Substitutions in a nanobody designed against an archaeal HK97 gp10 family phage protein

The starting design was a 123-residue nanobody (VHH), modelled with its CDR3 loop lying along a strand of the target, an HK97 gp10 family phage protein from Archaea, and its CDR2 loop resting against a helix.

Target sequence: MTISKIVSALSSSEIVLELKVLKAIVEPPVQALKARATLKDGYLLEISESVGPDFRRYSYHLQKEDAMIKRWDNSPHWKNLKTFPYHVHKGNEAEPRESPEVFIEDVLRKVKKLLSLNP

Starting nanobody sequence: QVQLQESGGGLVQAGGSLRLSCTTSGRTSSLYSLSWFRQAPGEEREFVGAIFISDGSTYYADSVKGRFTISRDNAKNTFYLQMNSLKTEDTAVYYCAANRDGISKRPSGQNYWGQGTQVTVSS

Predicted structure:
């Protein structure tokens, strides 16, 4: 139950102050979630996840004061990366960097580390 | 519209236990989560814990983990805060709250509030 795991991880995280569920679809074989997590220190994480029997599409967009800090996603636009289709966008850099496939637990761990370095 | 009413507050000695109840009524099928907050004199309301309605998962503030337990009785439209090993620092007005959009540890994220019930822990 992928959506349930995402909601549970966000609700249990000490850096998450609020979780708004904007859209949740559980219509087998597909699940989709759109949610917004308000984090400590003025950060906001926007979550989009769609999963079916043969696909997974995700986007985790971390921002502060309407500026992107990082976005992990697997949009298939960056075929030259050796981690294709997985990548991370960083700040205002024009091209993304390599990233393994990530799940919500990975993202929360990375964001918690980032918040501890930039209080 | 949702109405919430707390009960079960009172005076208890440190180390003791107390169970609070929150009865819900109205359009409760639209709720995502129910929460307990508390407010000591001169302080802002502080998150105590919450229960997610769809699966009954519970979440607690660090200051109360292991001492407080939230549970629900769907047949009675009631959820509970069981408070054990009470400390004088737990003295506060306790509020139940409900959220239609998700779960929030912030008072400003709640859609509905009860009137509050006083808990006083004496040494």
């Amino acid at each position: 139950m992928t959506i349930s795991k995402i909601v549970s991880a966000l609700s249990s995280s000490e850096i998450v102050l609020e979780l708004k569920v904007l859209k949740a679809i559980v219509e087998p074989p597909v699940q989709a979630l759109k949610a917004r997590a308000t984090l400590k220190d003025g950060y906001l994480l926007e979550i989009s996840e769609s999963v079916g029997p043969d696909f997974r599409r995700y986007s985790y967009h971390l921002q502060k004061e309407d500026a992107m800090i990082k976005r992990w996603d697997n949009s298939p636009h960056w075929k030259n990366l050796k981690t294709f289709p997985y990548h991370v966008h960083k700040g205002n850099e024009a091209e993304p960097r390599e990233s393994p496939e990530v799940f919500i637990e990975d993202v929360l761990r990375k964001v918690k580390k980032l918040l501890s370095l930039n209080p | 519209q949702v109405q919430l009413q707390e009960s079960g507050g009172g005076l208890v000695q440190a180390g003791g236990s107390l169970r609070l109840s929150c009865t819900t009524s109205g359009r409760t099928s639209s709720l995502y989560s129910l929460s307990w907050f508390r407010q000591a004199p001169g302080e802002e309301r502080e998150f105590v814990g919450a229960i997610f309605i769809s699966d009954g998962s519970t979440y607690y503030a660090d200051s109360v983990k292991g001492r407080f337990t939230i549970s629900r009785d769907n047949a009675k439209n009631t959820f509970y805060l069981q408070m054990n090993s009470l400390k004088t620092e737990d003295t506060a007005v306790y509020y139940c709250a409900a959220n239609r959009d998700g779960i929030s540890k912030r008072p400003s994220g709640q859609n509905y509030w009860g009137q509050g019930t006083q808990v006083t822990v004496s040494s």

Residues are numbered sequentially along each chain, not by an antibody scheme, and belong to the nanobody unless marked as the target's. In CDR3, the backbones of D101, I103 and K105 were hydrogen-bonded to those of target V21, L19 and L17, respectively, much as neighbouring strands pair in a sheet. K105 also bonded to the backbone of target S13 and V16, S104 lay against target E18, and R106 touched target L17 and formed a salt bridge with target E18. In CDR2, F52 met target V7 and Y59 met target S11 and S12, while Y32 of CDR1 rested on target V21. All structures and outcomes described here were computed from models of the interface, not measured. Each trial altered the best design so far, called the template, which was retained unless a variant improved on it.

Trial 1 combined Y32→H and G109→D. Y32 had rested on target V21, and G109, in CDR3, had only grazed target E18. In silico, the pair lowered affinity sharply. The variant could not be placed reliably on the target. Histidine offers valine less nonpolar surface, and aspartate may have been repelled by target E18, but the two effects were not separated.

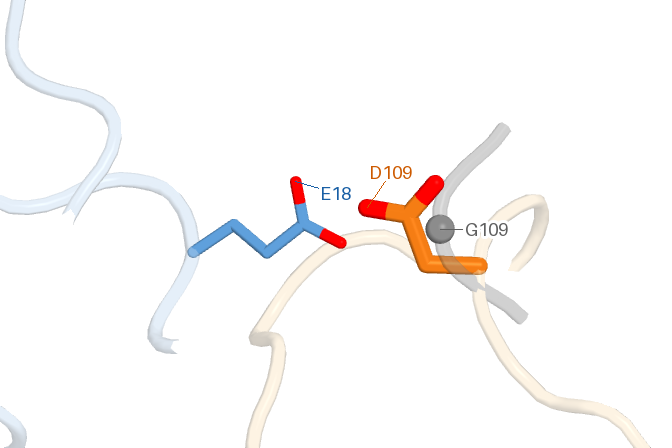
G109→D beside target E18, with the old residue in gray, the new in orange and the target's in blue. In every panel, a dashed line is a polar contact in that particular model; the text follows the consensus of the predictions, so the two can differ.

Trial 2 introduced N99→S and Q110→L at CDR3 positions that had made no lasting contact with the target. This form was predicted to grip the target more tightly and became the template. Neither new residue engaged the target steadily, but D101 now lay against target K20. One or both substitutions may have acted indirectly, by adjusting the shape of the loop.

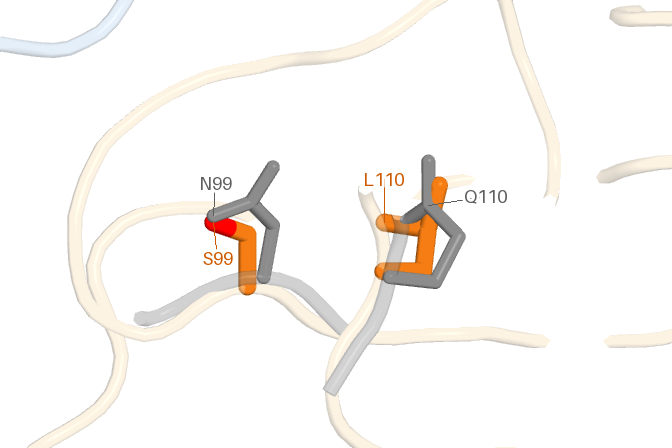
N99→S and Q110→L, with no target residue near enough to be drawn.

Trial 3 made D55→E in CDR2, where the aspartate had brushed target S4. The likely result was little change in binding, and the substitution was not kept. Glutamate made the same glancing contact, as might be expected of a slightly longer side chain of equal charge at the rim of the site.

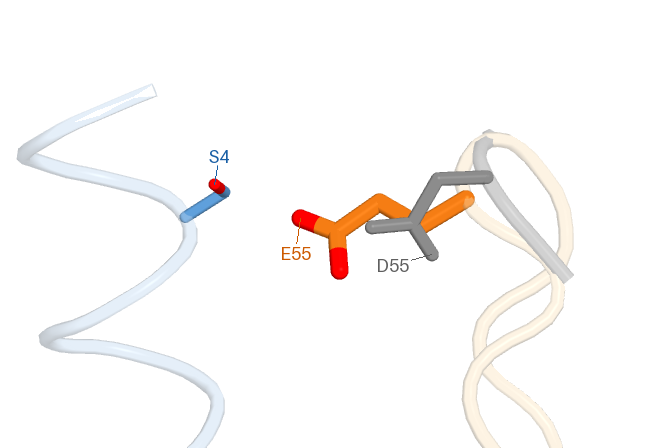
D55→E beside target S4.

Trial 4 paired F52→W with I103→R. In the template, F52 had covered target V7 and S11, and I103 had both leaned on target L19 and bonded to its backbone. Computed affinity fell steeply, and no dependable binding arrangement emerged. Tryptophan may have crowded the helix, or the charge of arginine may have been poorly accommodated beside the target's leucine.

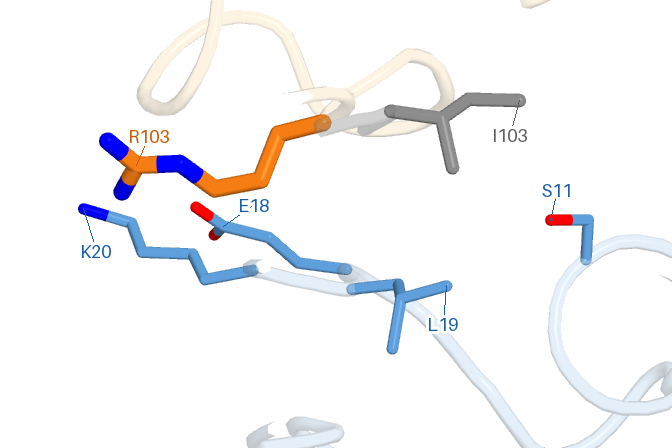
I103→R, laid onto the template's pose, with target S11, E18, L19 and K20.

Trial 5 combined S104→H and R106→Y. Both original residues had met target E18, R106 through a salt bridge, and R106 had also touched target L17. The modelled grip was far weaker, and the nanobody's position was uncertain. Tyrosine cannot supply the positive charge that complemented the glutamate, although the histidine could also have been responsible.

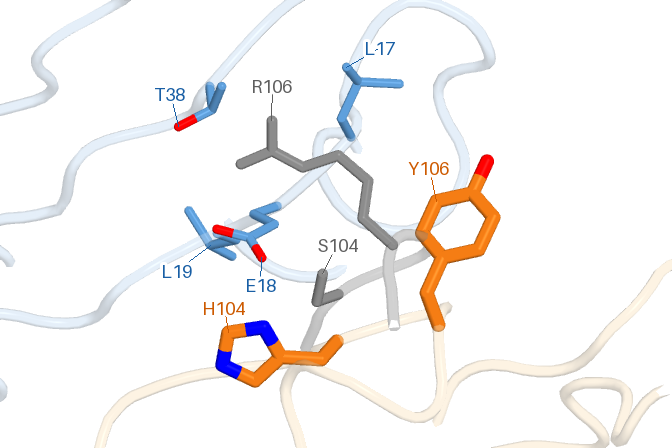
S104→H and R106→Y with target L17, E18, L19 and T38.

Trial 6 made F52→L and I103→M, replacing the ring on target V7 and S11 and the branched side chain on target L19. The prediction was better binding, and both substitutions entered the template. L52 only skimmed target V7 and S11, whereas M103 kept the backbone bond to target L19 and reached target S11. A smaller residue at 52 and a flexible nonpolar one at 103 may have shared the space beside the helix more comfortably, but neither could be credited alone.

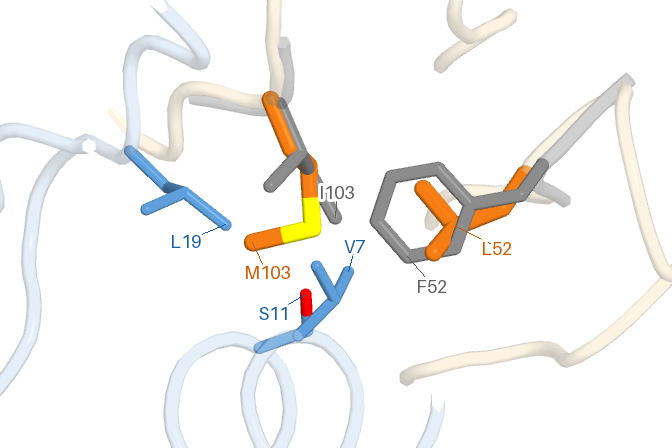
F52→L and I103→M with target V7, S11 and L19.

Trial 7 tested S104→H by itself, at the serine lying against target E18. In silico, it reduced affinity greatly. Histidine touched target E18 and K20, K105 gained a bond to the backbone of target S11, and R106 settled against target E18. These added contacts did not explain the loss. A bulky ring may have strained the paired strands or hindered solvation of the nearby charges, and could have contributed to the outcome of trial 5.

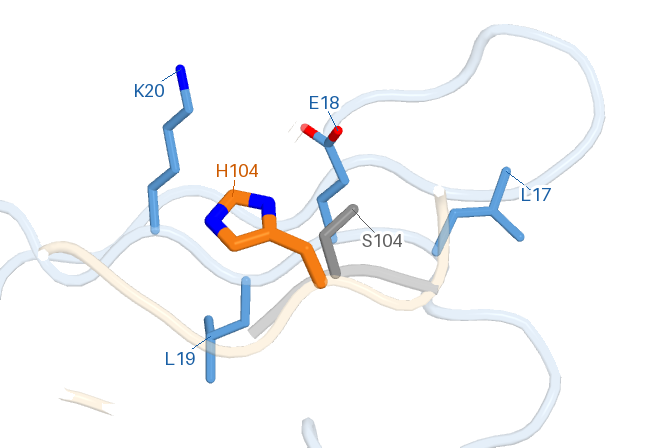
S104→H with target L17, E18, L19 and K20.

Trial 8 introduced S104→T and R106→K. The serine had touched target E18, and the arginine had engaged both target E18 and L17. This form was predicted to hold the target much less tightly, and its contacts could not be assigned with confidence. Preserving a hydroxyl and a positive charge was apparently insufficient. Threonine adds a branch next to the backbone, and lysine lacks the broad, flat hydrogen-bonding group of arginine; either difference might have mattered.

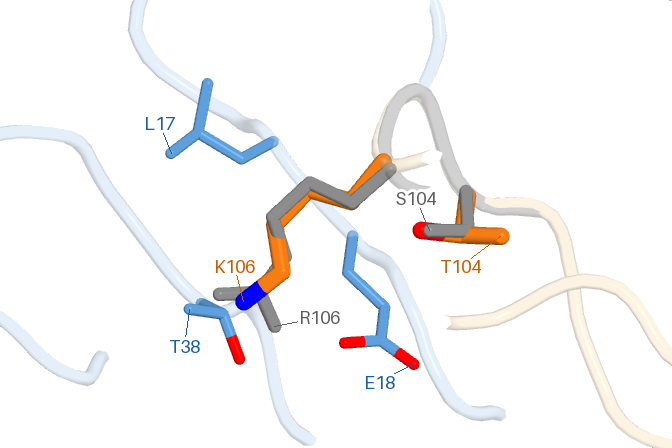
S104→T and R106→K with target L17, E18 and T38.

Trial 9 combined L52→W, at the light contact with target V7 and S11, and S104→M, at the contact with target E18. The likely outcome was worse binding. The nanobody shifted, placing W52 on target S4 and V7, and M104 on target V7 and S8 with a backbone hydrogen bond to target S11. Y32, S54 and S57 found new partners in target A24, V26 and S4, respectively. However, Y59 left target S11 and S12, and M103 lost its backbone bond to target L19. The new contacts seemingly did not compensate for disturbing the original arrangement.

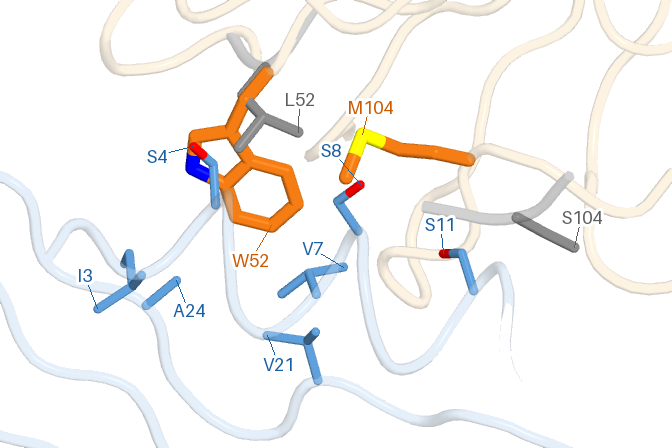
L52→W and S104→M, with the template laid onto the new pose, among target I3, S4, V7, S8, S11, V21 and A24.

Trial 10 made M103→L. The methionine had touched target S11 while bonding through its backbone to target L19. Computed affinity rose, and L103 was carried into the template. Leucine kept the backbone bond but gave up the contact with target S11, and K105 exchanged its bond to the backbone of target V16 for one to that of target S11. Being nonpolar but shorter and less flexible than methionine, leucine may have fitted at a lower cost in lost motion while leaving room for the lysine.

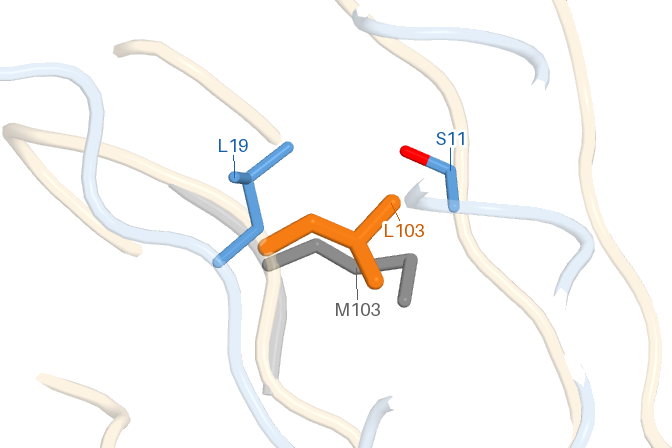
M103→L with target S11 and L19.

Trial 11 placed S54→K in CDR2, where the serine had lacked any persistent partner on the target. The modelled grip was about as tight as before, and the template stayed unchanged. Lysine found no steady partner either, so its charge probably remained in solvent.

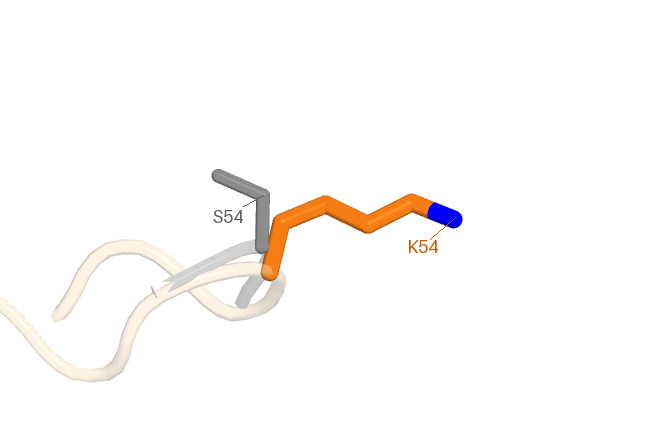
S54→K, with no target residue close enough to appear.

Trial 12 paired Y32→L with D101→Y. Y32 had rested on target V21, while D101 had bonded to that residue's backbone and lain against target K20, by now forming a salt bridge with it. The prediction was much worse binding. L32 made no steady contact, and Y101 kept only the backbone bond, although K105 regained its bond to target V16. Loss of the charge pair, of the aromatic cover on the valine, or of both was the probable cause.

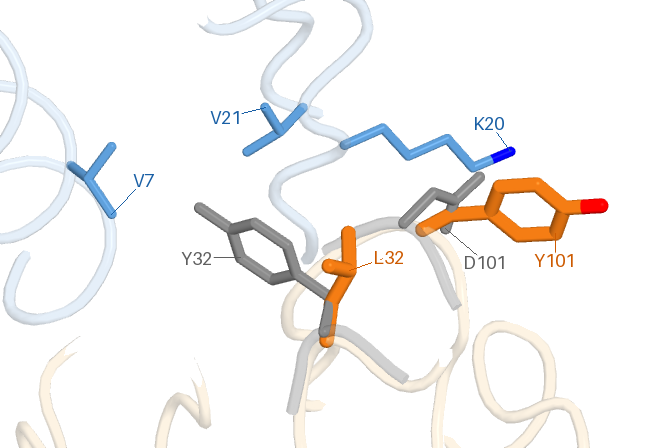
Y32→L and D101→Y with target V7, K20 and V21.

Trial 13 introduced S104→N and K105→N. S104 had touched target E18, and K105 had bonded to the backbone of target S11 and S13 while pairing its own backbone with target L17. In silico, affinity dropped markedly, and no trustworthy model of the complex resulted. Asparagine is probably too short to replace a lysine reaching toward the end of a helix, where exposed carbonyl groups suit a positive charge. The enlargement of residue 104 may also have contributed.

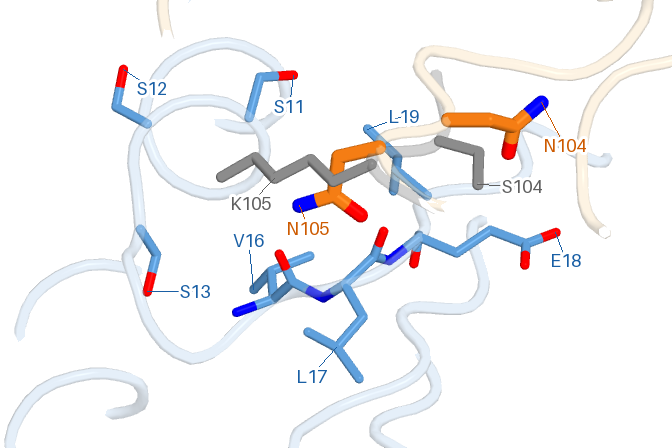
S104→N and K105→N, laid onto the template's pose, with target S11, S12, S13, V16, L17, E18 and L19.

Trial 14 made Y59→Q, at a tyrosine that lay across target S8 and S11 in the template. This form was predicted to grip far less tightly. Glutamine bonded to the backbone of target S11, K105 switched from target S11 back to target V16, and Y32 picked up target V7. The result suggested that a broad ring lying over the small serines of the helix was worth more than a hydrogen bond from a flexible polar side chain.

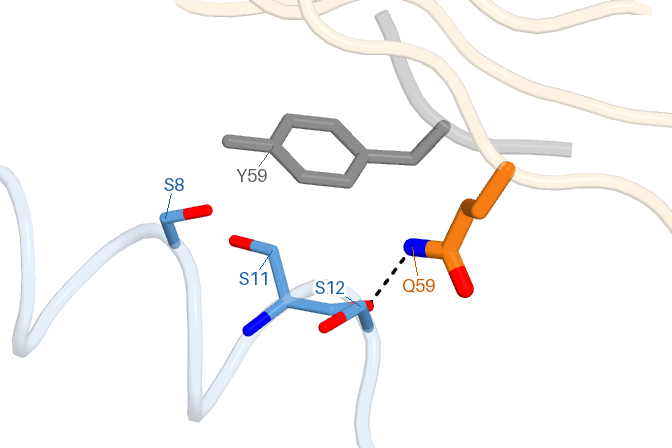
Y59→Q with target S8, S11 and S12.

Trial 15 combined Y32→F and G109→K. The tyrosine had covered target V21, and the glycine had been in marginal contact with target E18 and K20. The expected result was much poorer binding. F32 still covered target V21, K109 lay against target E18 without forming a salt bridge, and K105 again moved from target S11 to target V16. The contacts did not readily account for so large a loss. The tyrosine hydroxyl may have mattered, or position 109 may need the compactness and backbone freedom of glycine, since variants with either charge there fared badly.

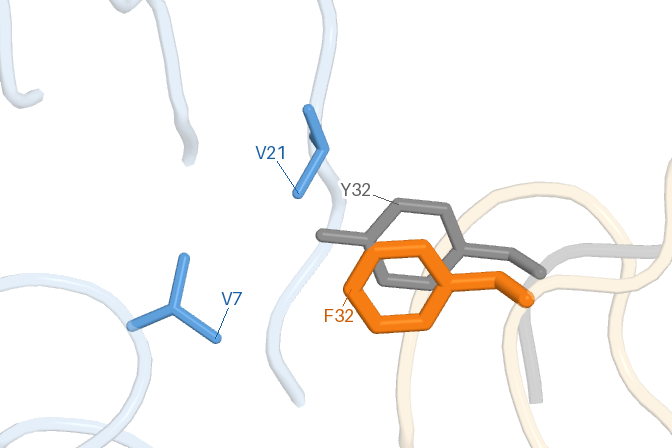
Y32→F with target V7 and V21.

Trial 16 made G102→L and L103→R. G102 had lightly touched target L19, K20 and V21, and L103 had paired its backbone with target L19. Computed affinity was far lower, and the variant had no well-defined position on the target. A side chain at 102 may have obstructed the close approach of the strands, and arginine at 103 was again a suspect, as in trial 4, though it was never tested alone.

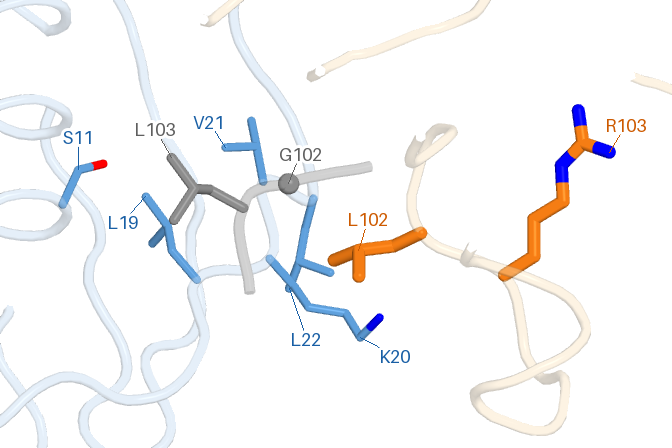
G102→L and L103→R, laid onto the template's pose, with target S11, L19, K20, V21 and L22.

The best design overall was that of trial 10, which differed from the start by F52→L, N99→S, I103→L and Q110→L. It was predicted to bind far better than the starting nanobody, and its interface was modelled with confidence.

Final nanobody sequence: QVQLQESGGGLVQAGGSLRLSCTTSGRTSSLYSLSWFRQAPGEEREFVGAILISDGSTYYADSVKGRFTISRDNAKNTFYLQMNSLKTEDTAVYYCAASRDGLSKRPSGLNYWGQGTQVTVSS

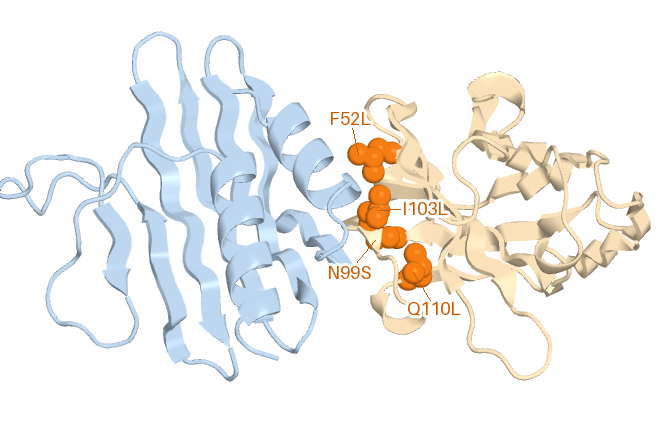
The whole final complex, with the target in pale blue, the nanobody in pale orange and the side chains that differ from the start as orange spheres.

Taken together, the predictions favored a binder whose CDR3 backbone pairs with target V21, L19 and L17 through positions 101, 103 and 105. The preferred side chains were aspartate at 101 opposite target K20, nonpolar leucine at 103, a small serine at 104, lysine at 105 reaching the backbone of target S11 and S13, and arginine at 106 opposite target E18. Tyrosines at 59 and 32 covered the helix and target V21, respectively. Single substitutions supported the choices at 59, 103 and 104; the others, including leucine at 52 and 110 and serine at 99, rested on contacts or paired changes. The substitutions tried at 54 and 55 made little difference. The predictions argued against enlarging residue 104 or trading the ring at 59 for glutamine and, less certainly, against tryptophan at 52, arginine at 103, and replacing Y32, the glycines at 102 and 109, or the charged residues at 101, 105 and 106.